Engineer: The target is the bacterial small ribosomal subunit protein bS16: MVKIRLRRMGSKFRPVYKIVAADARAPRDGKFIEALGHYNPNSKELVLNKELVEKWLSQGAKPTDTVANLLKKQK

The starting nanobody is: EVQLVESGGGLVQPGGSLRLSCAASGFTFSSYAMSWVRQAPGKGLEWIGVIFSSGNTYYNPSLKSLVTISRDNSKNTLYLQMNSLRAEDTATYYCARSDIYLILSGGLGGDIWGQGTTVTVSS

The predicted pose of the binder on its target:
């Protein structure tokens, strides 16, 4: 099963995240299949590649609760 | 003015099929994702699925075998094909203009909604 989830990047003091398609069994910060965007919690910048997100959703990928809750707050 | 108008609802027997239409106007239809949502009498909203501007679709897993969403961008029209209808599919069916942010957040429908068309599945 493929998930759309956050992958932590940067330092523990200034974390940034990739939003990725990854196998559900993979570790959060381990390997992933494809980068779909990024999120910076300090600046609140959220960027998604529309075409890649649509592709993975159409193939049955599911967002994690963390991703879903993040997008609710950005609205 | 942005507008969505659903049509094609009515009475259908169990096991029957029905195709709903959603006519869009006032915006560039081909640039938007479009969703179907339904509401059974006395129940909350239930998301059916979405079709993206690319033509790719994403469905509620519980309904995936029963529905097909399509679009005809030359006619600014969204379609919902429903098969093997059951009494529990009795509902008002809405179309809505959507986007990937709403879908990823688990939101329903979209920013603009139609008025709905009623489907009744009954003997």

Analyst: All structures and binding effects here are model predictions, and experiments might show otherwise.

Engineer: Numbering the nanobody sequentially along its chain, what do N56Q and T57H in CDR2 do?

Analyst: The pair is predicted to be beneficial, and both mutations carry forward. Gln56, one methylene longer than asparagine, rests against the target's Ser58 just as Asn56 does. His57, like the threonine it replaces, only grazes that serine, while the binder's Tyr58 loses its contact with target Leu57. These contacts don't explain the gain, and neither mutation can take the credit alone.

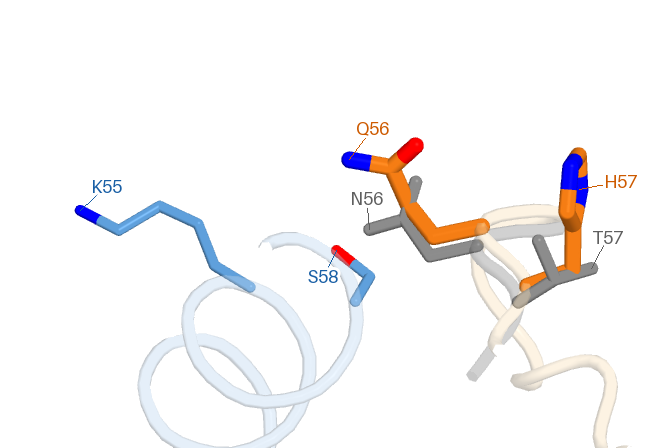
N56Q and T57H near target Lys55 and Ser58, with old side chains in gray, new ones in orange and target residues in blue. Dashes in these pictures mark polar contacts in a single prediction; the text counts only contacts that most of the models share.

Engineer: What about Y58M in CDR2 with L104W in CDR3?

Analyst: That variant scores far below the best design so far and is dropped. Beforehand, the binder's Tyr58 hydrogen-bonds to target Lys62, and its Leu104 nestles among the target's Ile4, Val53, Leu57, Pro63 and Leu71. Afterward, the nanobody cannot be placed reliably. Tryptophan may be too bulky for that hydrophobic patch, though the change at 58 could also contribute.

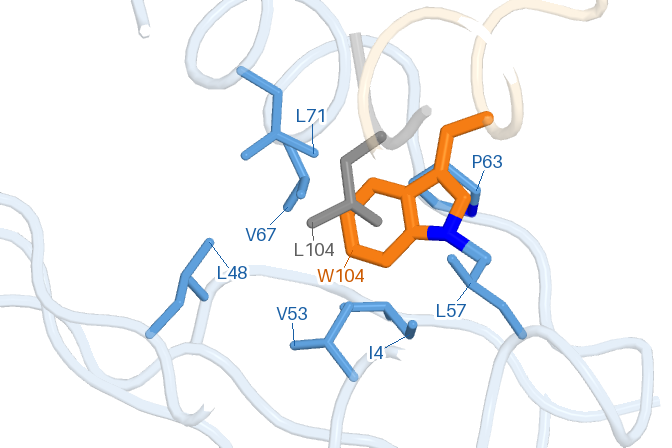
L104W among target residues including Ile4, Val53, Leu57, Pro63 and Leu71.

Engineer: How does S31E in CDR1 fare?

Analyst: It outperforms the best design so far in silico and is kept. Serine and glutamate make the same backbone hydrogen bond with target Lys50, and elsewhere the binder's Tyr58 gains a contact with target Ser58. A negative charge near the lysine plausibly helps, although no salt bridge appears.

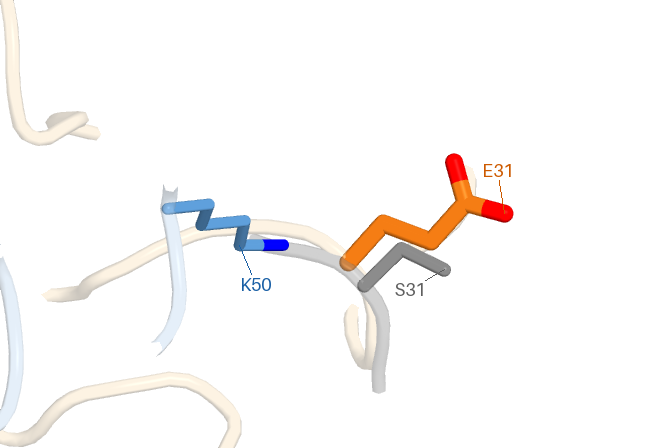
S31E beside target Lys50.

Engineer: And Y58T in CDR2 together with L102I in CDR3?

Analyst: This variant scores above the best design so far, so both mutations stay. The binder's Tyr58 lies against target Ser58 and Gly60, whereas the smaller threonine touches only the serine. Position 102 has no consistent contact as either leucine or isoleucine, but its neighbor Tyr101 now reaches target Leu71. A compact residue at 58 may fit more easily, or CDR3 may settle differently; the two effects can't be separated.

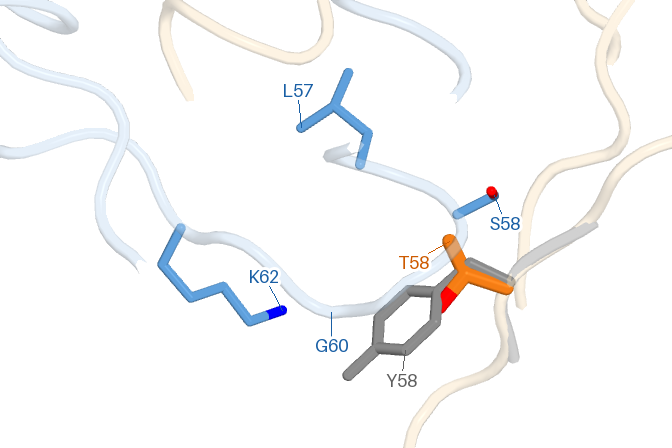
Y58T with target Leu57, Ser58, Gly60 and Lys62.

Engineer: What happens with F52Y in CDR2?

Analyst: It is predicted to be neutral, and Phe52 stays. Either ring lies against Glu54, Leu57 and Ser58 on a target helix. The binder's Ser53 gains a hydrogen bond to target Glu54, and its Tyr101 a contact with target Leu46, without a net benefit. The shared aromatic ring seems to do the work, with the hydroxyl merely tolerated.

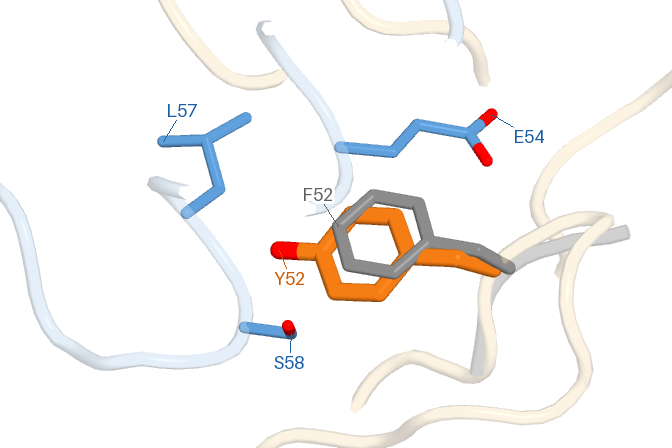
F52Y alongside target Glu54, Leu57 and Ser58.

Engineer: How about Q56K in CDR2 plus S105L in CDR3?

Analyst: Together they are predicted to be strongly deleterious, and neither is kept. The binder's Gln56 hydrogen-bonds to target Ser58; lysine still touches that serine but loses the bond and lies against target Lys55. Leu105 meets the same target residues as Ser105, Leu71 and Lys72. The lost bond, the neighboring positive charges or crowding at 105 could each be responsible.

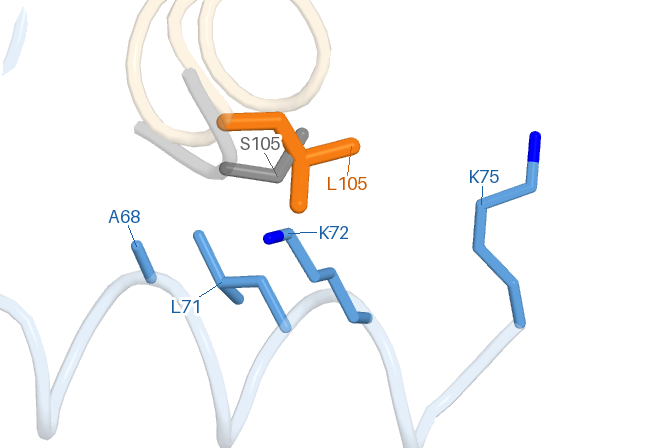
S105L near target Ala68, Leu71, Lys72 and Lys75.

Engineer: What does I100Y in CDR3 do?

Analyst: It scores about level with the best design so far, which keeps Ile100. Both side chains cover the target's Leu48, Lys50, Val53 and Glu54. CDR3 adds contacts with target Leu46 and Leu48 and a hydrogen bond to the Leu71 backbone. Meanwhile CDR2 loses its hydrogen bonds to target Lys50 and Ser58, along with Phe52's contact with that serine. Gains in one loop may offset losses in the other.

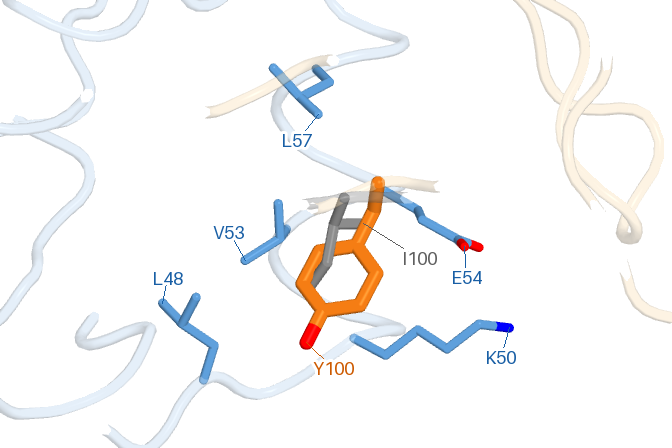
I100Y with target Leu48, Lys50, Val53, Glu54 and Leu57.

Engineer: And F52K in CDR2?

Analyst: It underperforms by a wide margin in silico and is discarded. Phe52 covers the target's Glu54, Leu57 and Ser58, but with lysine no dependable binding arrangement emerges. Although a positive charge might seem a natural partner for Glu54, a flexible charged chain probably cannot replace the ring's broad nonpolar face.

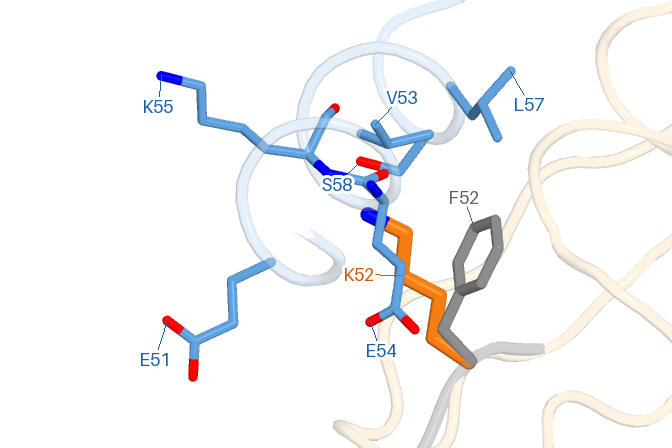
F52K laid onto the earlier design's pose, with target residues including Glu54, Leu57 and Ser58.

Engineer: What is the result of T58W in CDR2?

Analyst: The variant scores far below the best design so far, so Thr58 remains. Threonine sits against target Ser58, whereas tryptophan leans on target Lys62 instead. A new hydrogen bond from the binder's Ser53 to target Glu54 doesn't compensate. The large indole may not fit where threonine does, costing the contact with the helix.

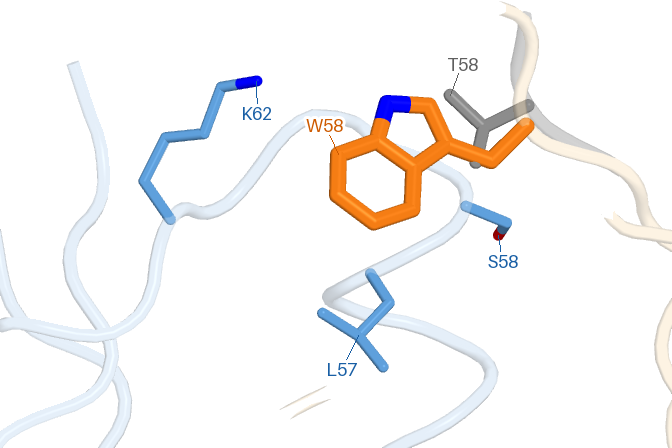
T58W near target Leu57, Ser58 and Lys62.

Engineer: How does S54N in CDR2 compare?

Analyst: The prediction is neutral, and the serine is retained. The binder's Ser54 only brushes target Glu54, and asparagine brushes both Glu54 and Lys55. Next door, the binder's Ser53 picks up hydrogen bonds to that glutamate, to no overall advantage. Position 54 seems too peripheral for this modest change to matter.

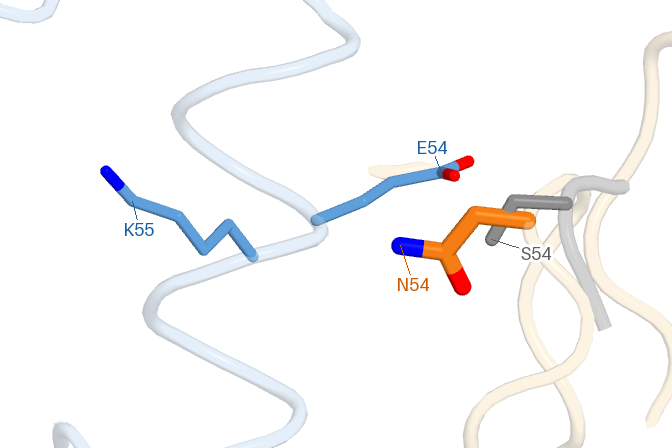
S54N beside target Glu54 and Lys55.

Engineer: What about F52M in CDR2?

Analyst: It is predicted to be deleterious and isn't carried forward. Methionine keeps the ring's contacts with target Glu54 and Leu57 but loses Ser58. The binder's Ser53 and Ser54 both gain hydrogen bonds to target Glu54, yet these apparently don't make up for a slimmer side chain covering less of the helix.

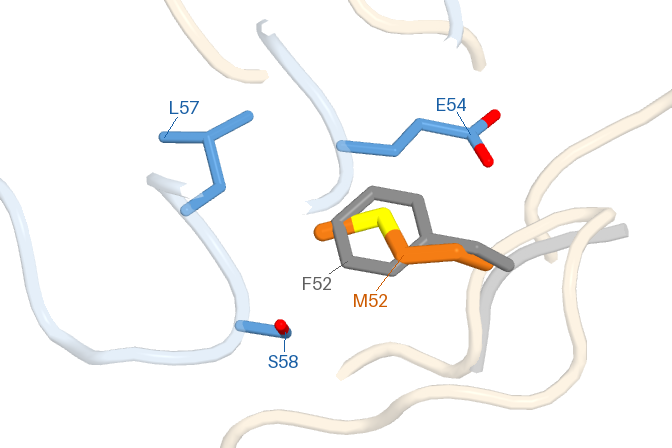
F52M with target Glu54, Leu57 and Ser58.

Engineer: And E31Y in CDR1 combined with S53I in CDR2?

Analyst: The pair underperforms in silico and is set aside. In the best design so far, Glu31 lightly touches target Lys50 and Ser53 hydrogen-bonds to it. Tyr31 has no lasting contact, and Ile53, lacking a hydroxyl, makes a backbone hydrogen bond with target Glu54 instead. Depriving the lysine of two polar partners is a plausible cause, though each mutation's share is unknown.

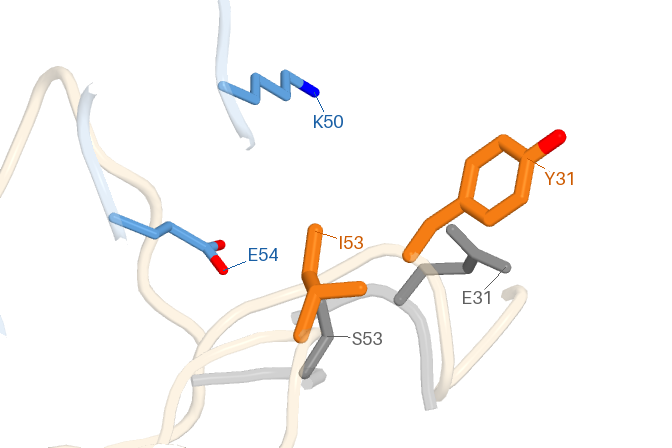
S53I and E31Y with target Lys50 and Glu54.

Engineer: What comes of I100T in CDR3?

Analyst: It is predicted to be severely deleterious, so Ile100 stays. Isoleucine lies against the target's Leu48, Lys50, Val53 and Glu54, while the threonine variant has no trustworthy placement. Threonine is similarly branched, but smaller and more polar. Since tyrosine is tolerated here, the site appears to need ample nonpolar surface more than one exact shape.

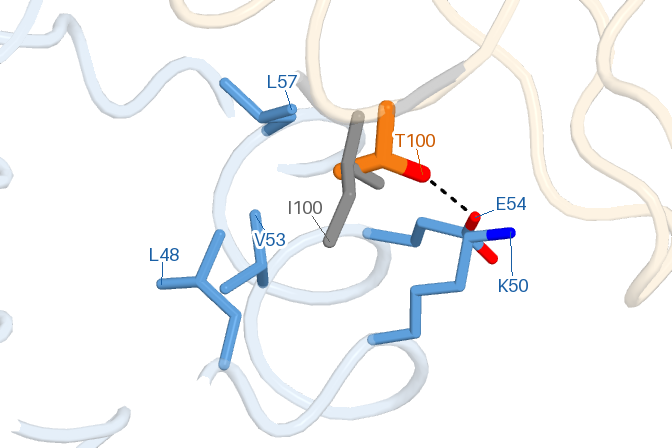
I100T among target Leu48, Lys50, Val53, Glu54 and Leu57.

Engineer: How does F52L in CDR2 do?

Analyst: It scores below the best design so far and is dropped. Leucine touches only target Glu54, giving up the ring's contacts with Leu57 and Ser58. The binder's Ser53 and Ser54 gain hydrogen bonds to that glutamate, but its Gln56 loses the bond to target Ser58, and its Tyr101 and Leu104 lose target Leu71 and Leu57, respectively. This suggests the ring helps seat both loops, and that hydrophobicity alone is insufficient.

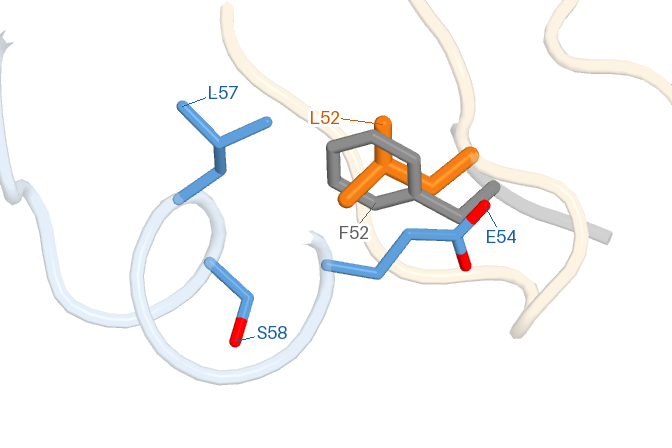
F52L near target Glu54, Leu57 and Ser58.

Engineer: What about F52R in CDR2 with Y101R in CDR3?

Analyst: This variant underperforms heavily in silico, and neither mutation is adopted. The binder's Phe52 normally meets target Glu54, Leu57 and Ser58, and its Tyr101 meets target Leu48 and Leu71. With two arginines, the geometry of the complex is uncertain. Charged groups likely suit those leucines poorly, but losing the ring at 52 is costly by itself, so the effect of Y101R is unresolved.

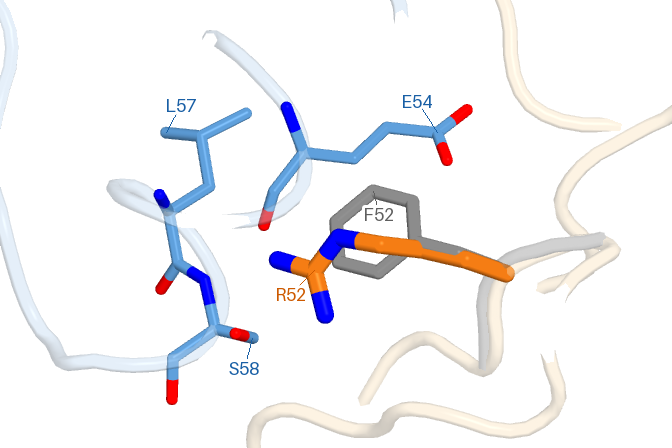
F52R laid onto the earlier design's pose, with target Glu54, Leu57 and Ser58.

Engineer: And S53Y in CDR2?

Analyst: It is predicted to be deleterious, and Ser53 stays. Serine hydrogen-bonds to target Lys50; tyrosine instead spreads over the target's Lys50, Glu51 and Glu54 and hydrogen-bonds to Glu51. Broader contact doesn't help here, perhaps because a small polar residue fits better beside these charged side chains.

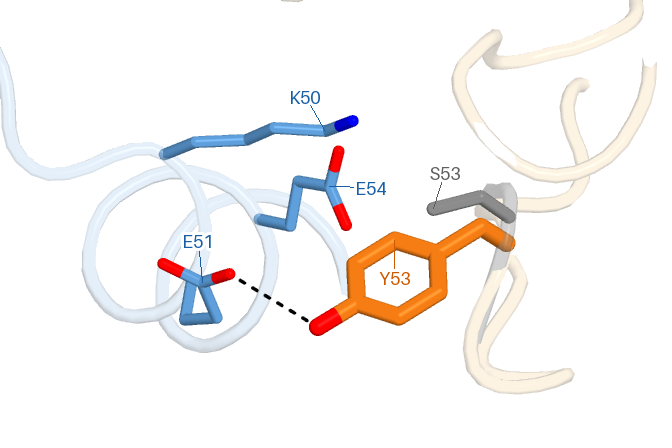
S53Y alongside target Lys50, Glu51 and Glu54.

Engineer: Which design is best overall?

Analyst: The one carrying S31E, N56Q, T57H, Y58T and L102I. It scores far above the starting nanobody, and its interface is predicted with confidence. Its sequence is: EVQLVESGGGLVQPGGSLRLSCAASGFTFSEYAMSWVRQAPGKGLEWIGVIFSSGQHTYNPSLKSLVTISRDNSKNTLYLQMNSLRAEDTATYYCARSDIYIILSGGLGGDIWGQGTTVTVSS

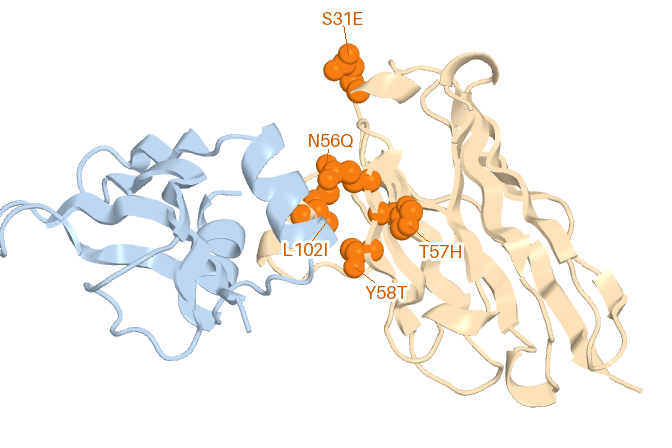
The whole final complex, with the target in pale blue, the binder in pale orange and side chains that differ from the start as orange spheres.

Engineer: So what does this target want from a binder?

Analyst: The predictions favor a hydrophobic center with polar edges. In CDR3, Ile100, Tyr101 and Leu104 cover the target's nonpolar surface around Leu48, Val53, Leu57 and Leu71, supported by the binder's Ile103 and Ser105. Position 100 does well with isoleucine or tyrosine. Tyr101, Leu104 and Ser105 look worth keeping, though they change only in paired mutations. In CDR2, position 52 favors an aromatic ring, phenylalanine or tyrosine, against the target helix.

At the edges, the favored binder has a small polar Ser53 and an acidic Glu31 near target Lys50, plus a hydrogen-bonding Gln56 and a compact Thr58 at target Ser58. The predictions argue against charged or aliphatic replacements at binder position 52, threonine at 100, bulky residues at 53, and tryptophan at 58 or possibly 104. Extra hydrogen bonds at the rim are not expected to repay lost packing in the center.